# Nanobody Loops at the Surface of 8-oxo-dGTP Diphosphatase

The target, 8-oxo-dGTP diphosphatase: MKKYNIIVVFDKTEKRILMCKRAKNPFKGKFNFVGGKVEQGETEDAAAYRELYEETGISKEDIILTRLMDFKYYTNDLELEVYSGKLNKDVTLVEEINKLSWIDRTENFCDMERFAGKSNIEHILQIVESYKEVTLK

The starting nanobody: EVQLVESGGGLVQPGGSLTLSCAASGFTISDYILAWYRQAPGKKRELVAGVDSGGNTSYMDSVKGRFTISRDNAKNSVYLQMNSLRAEDTAVYYCAAIFELIAEAEYWGQGTLVTVSS

The predicted pose of the binder on its target:
């Protein structure tokens, strides 16, 4: 089973979500979550912190990540691991390939002109917020 | 086993039409970005058209108005209608599926040859 992660990062106010703007077609310019592949020989928690650091420059001292849930797609032989956390301070972001933006939580994340995916982004955000006493420390 | 299988390629005269089909098995396409790429001999592979899970489409400039991408989630399939074909459209055409939440999760077909010749 191939394992991938997404990392839902809130700023310290909890009002904004860190998102990647896709650099390449077919959906160049649309926003998605930070995340990537869990590599062989890597723990899932280590992969989440590694992907976050590589894509954004955010390190373990800036945030505590909590593994909230897994989506298992058995017919696709794929697992999507969802992490969330809140920055404990303001940070200077270091972009890898994709441009990074802080997106206000009140945006319409179902807007397919701006965001990749259907309602999955908004669905994930609602779950994270339902457990925020645990997931956003 | 995860597969994307393209079909519908062949020989066609300039100005003609073809419909390419791509059937997915071993996974469900509903959350994927679906795309057609092509590669002509000696050229780099290029993105021809894409369609996201909401039905939003994109096209390379040289095919706009001539090609139409569509998806049928119920049939687990994606299509490329190619009209007003030109010699420069000659290539092997590839179907691809990209997981919308994570662009790195992708699957590729083996390709179908389209030849546009007098």
């Amino acid at each position: 089973m191939k394992k991938y992660n997404i990392i839902v990062v809130f700023d310290k106010t909890e009002k904004r979500i860190l998102m990647c703007k896709r650099a390449k077609n077919p959906f160049k310019g649309k926003f998605n979550f930070v995340g990537g592949k869990v590599e062989q020989g890597e723990t899932e928690d280590a992969a989440a912190y590694r992907e976050l650091y590589e894509e954004t420059g955010i390190s373990k001292e800036d945030i505590i990540l909590t593994r909230l849930m897994d989506f298992k797609y058995y017919t696709n032989d794929l697992e999507l691991e969802v992490y969330s956390g809140k920055l404990n301070k303001d940070v200077t972001l270091v972009e890898e390939i994709n441009k990074l933006s802080w997106i206000d939580r009140t945006e319409n994340f179902c807007d397919m002109e701006r965001f990749a995916g259907k309602s999955n982004i908004e669905h994930i955000l609602q779950i994270v917020e339902s457990y925020k006493e645990v997931t956003l420390k | 086993e995860v597969q994307l299988v393209e079909s519908g390629g062949g020989l066609v005269q300039p100005g003609g039409s073809l419909t390419l089909s791509c059937a997915a098995s071993g996974f469900t396409i509903s959350d994927y970005i679906l795309a057609w790429y092509r590669q002509a001999p000696g050229k780099k592979r290029e993105l021809v058209a894409g369609v996201d899970s909401g039905g939003n489409t994109s096209y390379m400039d040289s095919v706009k108005g001539r090609f139409t991408i569509s998806r049928d989630n119920a049939k687990n399939s994606v299509y490329l209608q190619m009209n007003s074909l030109r010699a420069e459209d000659t290539a092997v055409y590839y179907c691809a599926a990209i997981f919308e939440l994570i662009a790195e999760a992708e699957y590729w077909g083996q390709g179908t040859l389209v030849t546009v010749s007098s």

The site on the target comprised strand residues such as Tyr4, Arg22 and Leu80, loops around Pro26 and Gly117, and a helix bearing Asn120. Residues are numbered sequentially along each chain, without an antibody numbering scheme. All structures, and every gain, loss or tie in binding, were computed rather than measured.

Each mutant was made from the best design so far, the incumbent, and compared with it. The first incumbent was the starting nanobody, which could not be placed reliably on the target.

## The three CDR loops

Introducing T28L+S30I+A105F was predicted to leave binding about the same. All three side chains, two in CDR1 and one in CDR3, became larger and more hydrophobic, yet no dependable binding geometry emerged. The mutations were not kept.

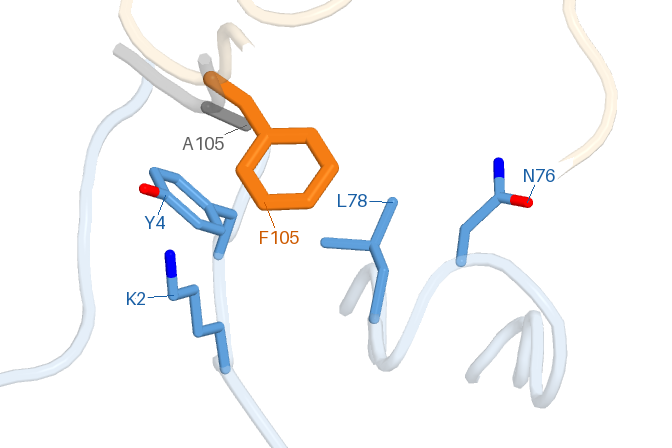
The A105F mutation is shown with the old side chain gray, the new one orange, and target Lys2, Tyr4, Asn76 and Leu78 blue. Here and below, any dashes link polar atoms that lie close in one sampled model; the text goes by what most predictions agree on, which may be fewer bonds.

In the S30G+Y32L+L101N mutant, modelled binding was weaker than in the incumbent. CDR1 lost a serine side chain and an aromatic ring, while a CDR3 leucine became a polar amide. With the placement uncertain, no contact could account for the decline.

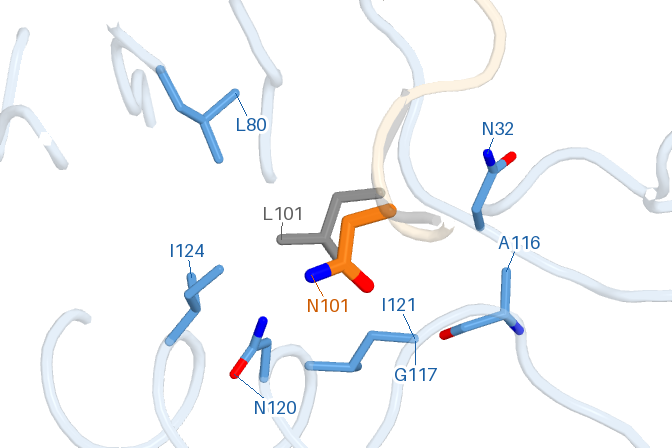
The L101N mutation is shown with target residues including Asn32, Leu80, Asn120 and Ile121.

With D52N+E100R, the nanobody ranked below the incumbent in predicted binding. One negative charge was neutralized in CDR2 and another reversed in CDR3. The shift in charge may have been unfavorable, but neither mutation was isolated and the geometry remained unresolved.

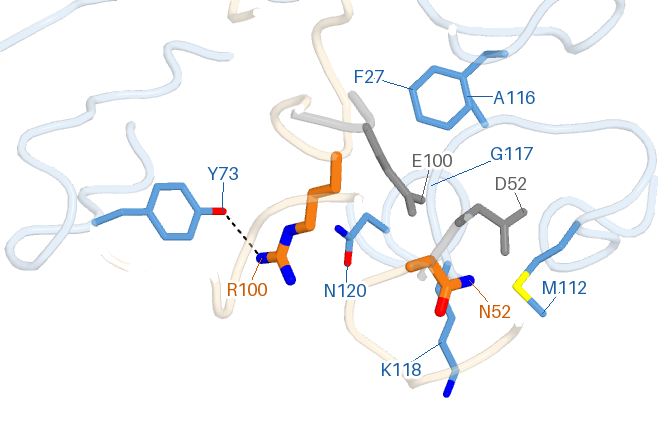
E100R and D52N are shown with target residues including Phe27, Gly117 and Lys118.

The next mutant was I33E, and its computed binding was on par with that of the incumbent. Exchanging a hydrophobic CDR1 side chain for a carboxylate gave no trustworthy contacts to interpret, and Ile33 stayed.

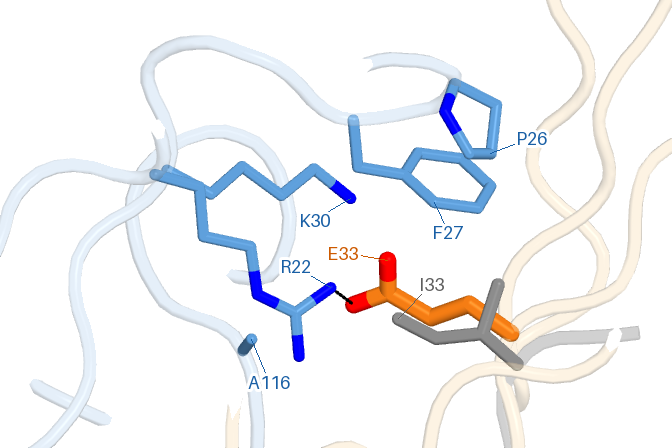
I33E is shown with target Arg22, Pro26, Phe27, Lys30 and Ala116.

Introducing S30E+D31Y+F99I left predicted binding roughly unchanged. In effect, a negative charge moved one place along CDR1, which gained an aromatic ring as CDR3 lost one. The complex was still ill defined, and the incumbent was retained.

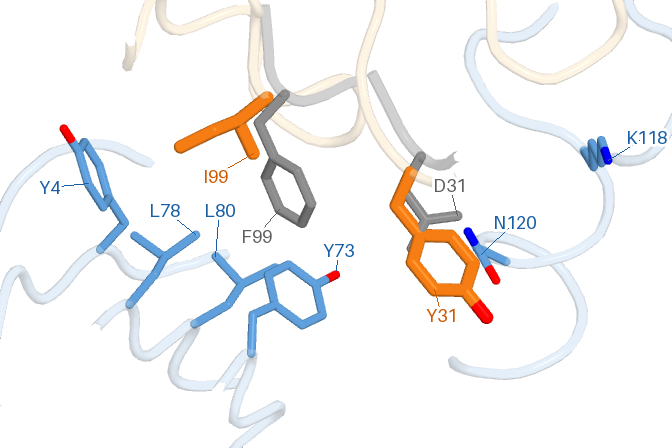
F99I and D31Y are shown with target residues including Tyr73, Leu78, Leu80 and Asn120.

## Binder positions 105, 31 and 52

In the A105S mutant, the computed association with the target was weaker than in the incumbent. The only difference was an added hydroxyl group in CDR3. This suggested that polarity was unwelcome there, although no reliable structure showed why.

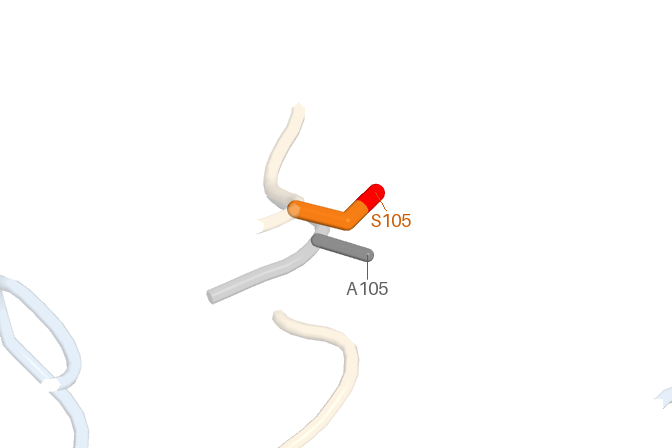
A105S is shown with the old binder laid onto the new pose and no target residue close enough to draw.

With D31S+D52S, the nanobody was predicted to be a poorer binder than the incumbent. CDR1 and CDR2 each gave up a carboxylate for a small hydroxyl side chain. Contacts again could not be assigned, nor the two effects separated, and the starting design remained in place.

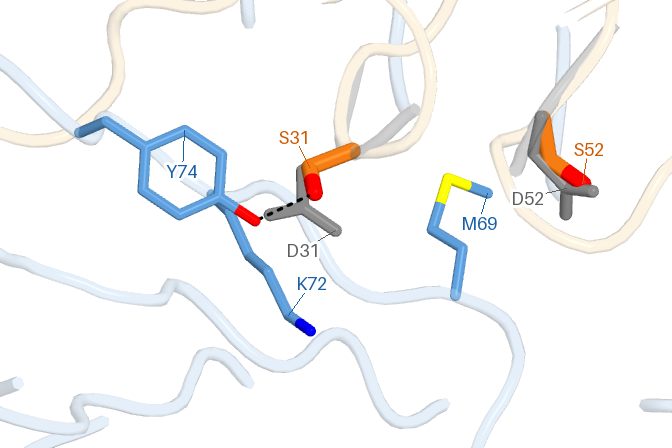
D52S and D31S are shown with target Met69, Lys72 and Tyr74, the old binder laid onto the new pose.

When A105L was assessed, its predicted binding was stronger than that of the incumbent. The nanobody now adopted a defined position, with its Leu105 against target Tyr4 and Leu78. Leucine probably reached a hydrophobic patch for which alanine was too short and serine too short and polar. Phenylalanine had brought no gain, perhaps because of its shape or the two mutations accompanying it. The A105L mutant became the incumbent.

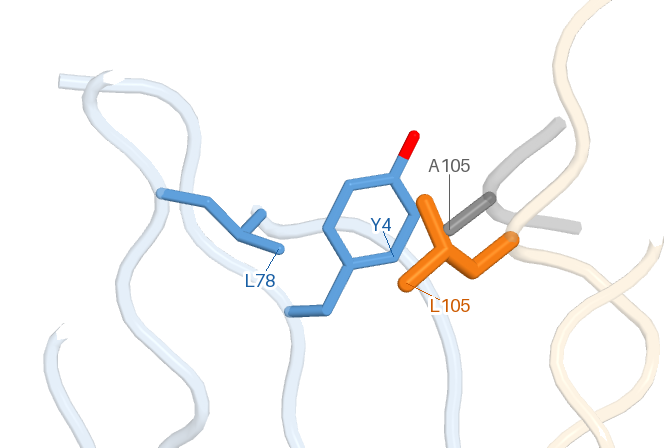
A105L is shown with target Tyr4 and Leu78.

## CDR2 and binder position 103

Introducing S58E raised predicted binding greatly. Ser58 in CDR2 had only grazed target Pro26 and Phe27, whereas Glu58 packed against both and formed a hydrogen bond to the backbone of that phenylalanine. The longer side chain apparently supplied both a packing surface and an acceptor within reach of the loop.

Elsewhere, binder Ala35 and Tyr37 engaged the same target loop, while binder Val2 and Tyr107 lost contact with target Asn76. Glu58 was carried forward.

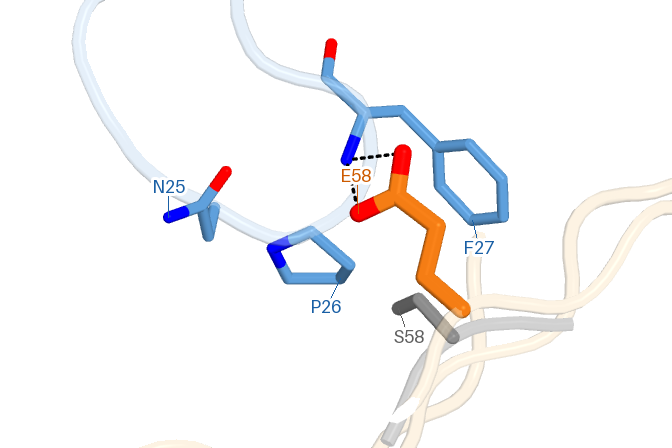
S58E is shown with target Asn25, Pro26 and Phe27.

In the T28S+N56L+A103E mutant, modelled binding was stronger than in the incumbent. Binder position 28 made no persistent contact before or after. Asn56 had brushed target Phe27, Lys30 and Met112, and Leu56 now rested on the phenylalanine. In CDR3, Ala103 had scarcely reached target Asn32 and Asn98, but Glu103 formed a salt bridge with target Arg22.

Other contacts shifted too: binder Ile102 gained target Ile6 and Leu80, while binder Leu101 left Ile6. The charge pair and the new packing were both plausible contributors, and all three mutations were kept.

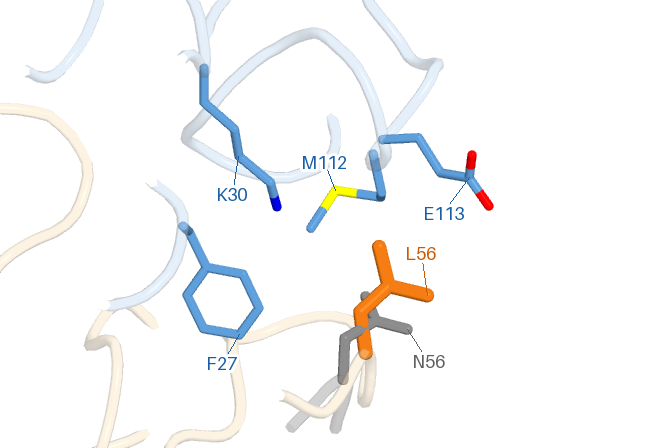
N56L is shown with target Phe27, Lys30, Met112 and Glu113.

With D52S+L56R, the nanobody ranked above the incumbent in predicted binding. Ser52 still lay against target Phe27 but lacked the aspartate's salt bridge to target Lys30. Arg56 left that phenylalanine to lie along target Met112 and Glu113, forming a salt bridge with the latter. Binder Val2 also regained target Asn76.

Both mutations entered the incumbent. D52S had earlier appeared in a lower-ranked mutant, but with a different partner and background, so that result had not been a verdict on serine itself.

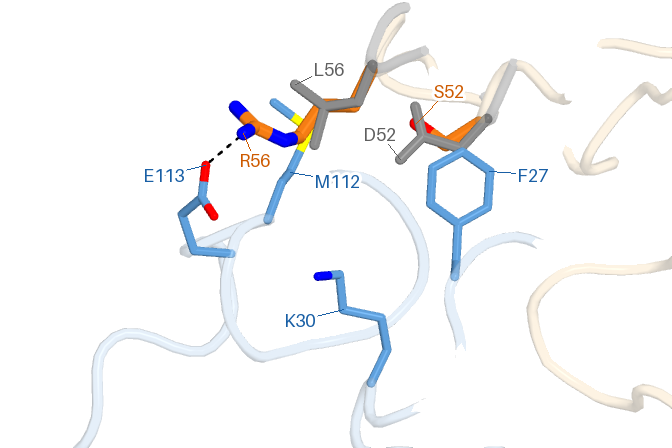
L56R and D52S are shown with target Phe27, Lys30, Met112 and Glu113.

The mutant examined next was Y32W+E103Y, whose computed binding was far weaker than that of the incumbent. Binder Tyr32 had lightly touched target Asn76 and Leu78, and Trp32 found no lasting partner. Tyr103 packed against target Arg22 and Asn32 but could not replace the salt bridge. Hydrogen bonds from binder Asp31 to target Asn120 and from binder Tyr107 to target Asn76 also disappeared. Loss of the charge pair was a reasonable explanation, though the tryptophan could have contributed. Neither mutation was kept.

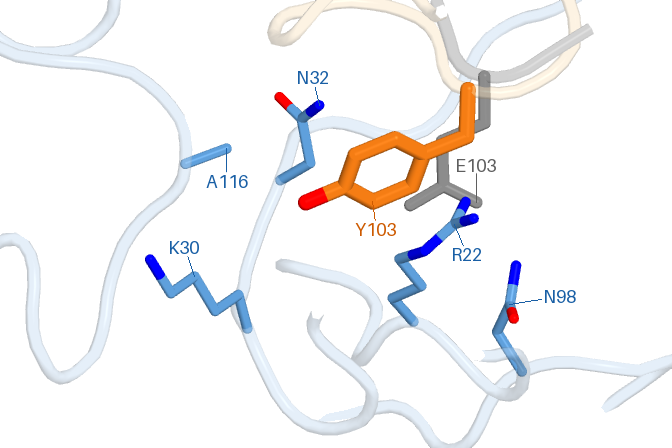
E103Y is shown with target residues including Arg22, Asn32 and Asn98.

Introducing E58I lowered predicted binding sharply. Ile58 preserved the packing against target Pro26 and Phe27, but its side chain could not hydrogen bond to their backbone. Other binder residues gained packing on this loop, while contacts with target Asn76, Met112 and Asn120 were lost. Taken with serine, the result implied that position 58 needed both length and a polar tip. Glu58 stayed.

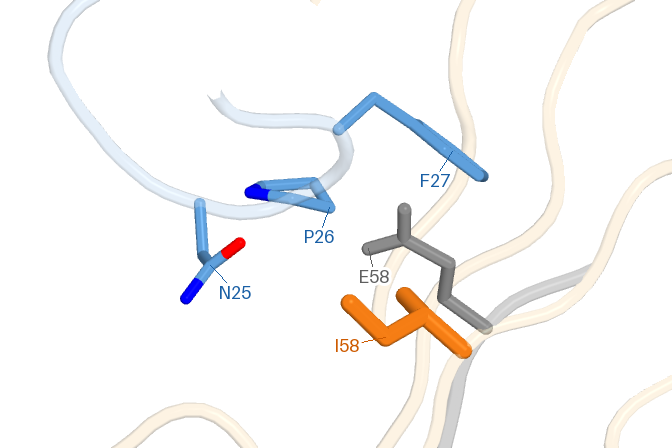
E58I is shown with target Asn25, Pro26 and Phe27.

In the R56L mutant, modelled binding was about as strong as in the incumbent. Leu56 covered target Met112 and Glu113 as arginine had, without the salt bridge. That bridge therefore seemed to add little, as is common when water competes for surface charges, and the earlier gain from D52S+L56R may have owed more to Ser52. The incumbent kept Arg56.

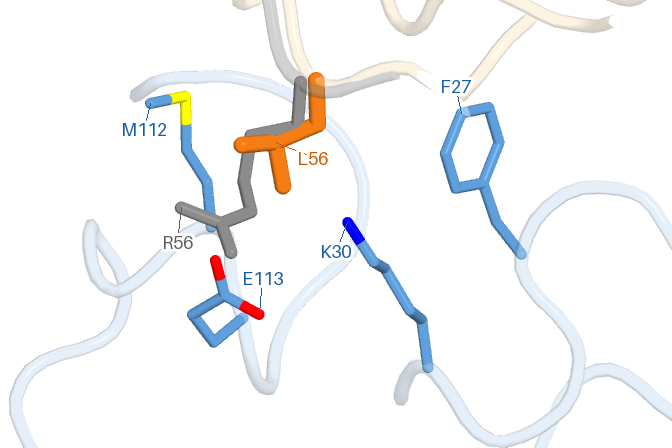
R56L is shown with target Phe27, Lys30, Met112 and Glu113.

## The center of CDR3

With L101I, the nanobody fell far below the incumbent in predicted binding. Leu101 had packed against target Asn120. Ile101 kept this contact and added target Leu80 and a backbone hydrogen bond to target Asn32, so the local contacts did not explain the loss.

Branching closer to the backbone may have displaced the loop. Although some contacts formed elsewhere, binder Ile102, Asp31 and Val2 lost their interactions with target Ile6, Asn120 and Asn76, respectively. Leu101 was retained.

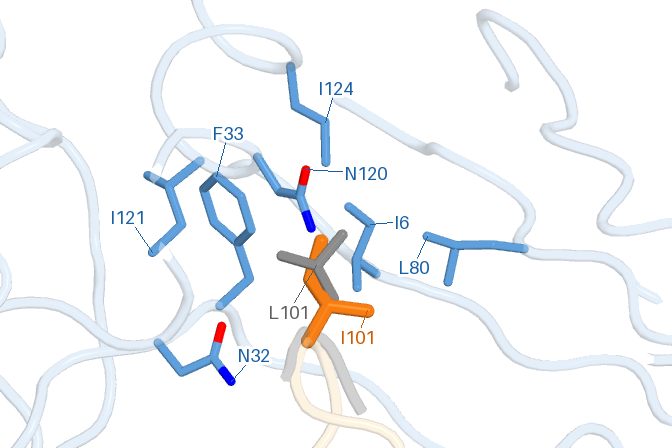
L101I is shown with target residues including Ile6, Asn32, Leu80 and Asn120.

For the I102P mutant, computed binding was much weaker than that of the incumbent. Ile102 had sat against target Tyr4, Ile6 and Leu80. Pro102 kept the first two but exchanged the leucine for target Gly35 and Gly36. Among other shifts, binder Glu104 lost its hydrogen bond to the backbone of target Lys37, and the same Val2 and Asp31 contacts vanished again. Proline's short reach and constrained backbone probably suited this hydrophobic surface poorly, and it was not kept.

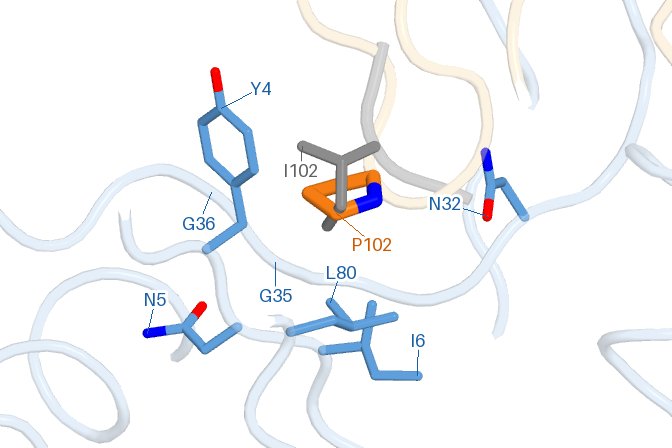
I102P is shown with target residues including Tyr4, Ile6, Gly35, Gly36 and Leu80.

## The interface as a whole

The best design carried T28S+D52S+N56R+S58E+A103E+L105, the leucine coming from A105L. Its predicted binding was far stronger than that of the start, and its interface was modelled with confidence.

Its sequence: EVQLVESGGGLVQPGGSLTLSCAASGFSISDYILAWYRQAPGKKRELVAGVSSGGRTEYMDSVKGRFTISRDNAKNSVYLQMNSLRAEDTAVYYCAAIFELIEELEYWGQGTLVTVSS

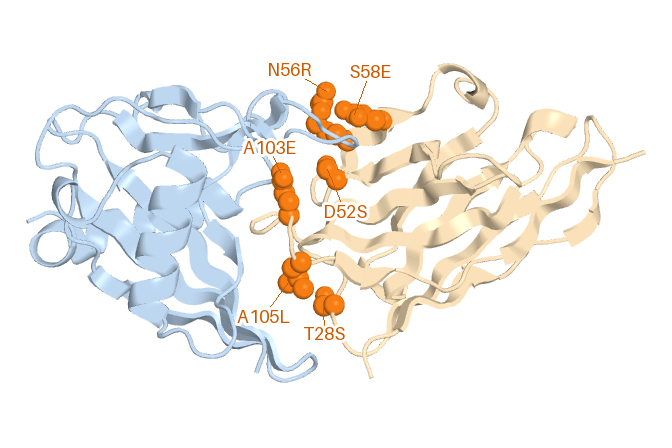
The whole final complex is shown with the target pale blue, the binder pale orange and side chains that differ from the start as orange spheres.

The predictions favored a CDR3 that laid hydrophobic side chains across the target's strands: Phe99 on Leu80, Ile102 on Tyr4, Ile6 and Leu80, and Leu105 on Tyr4 and Leu78. Beside them, binder Leu101 rested on target Asn120. Polar contacts surrounded this core, with binder Glu103 paired with target Arg22, and binder Asp31, Glu100, Glu104 and Tyr107 making hydrogen bonds, although none of these was tested alone.

In CDR2, the predictions favored glutamate at 58, able both to pack against the target's Pro26–Phe27 loop and to bond to its backbone. A small, neutral serine appeared suitable at 52, and either arginine or leucine served at 56. The changes they argued against were a small polar residue at 105, a purely hydrophobic one at 58, isoleucine at 101, proline at 102 and, less certainly, loss of the negative charge at 103.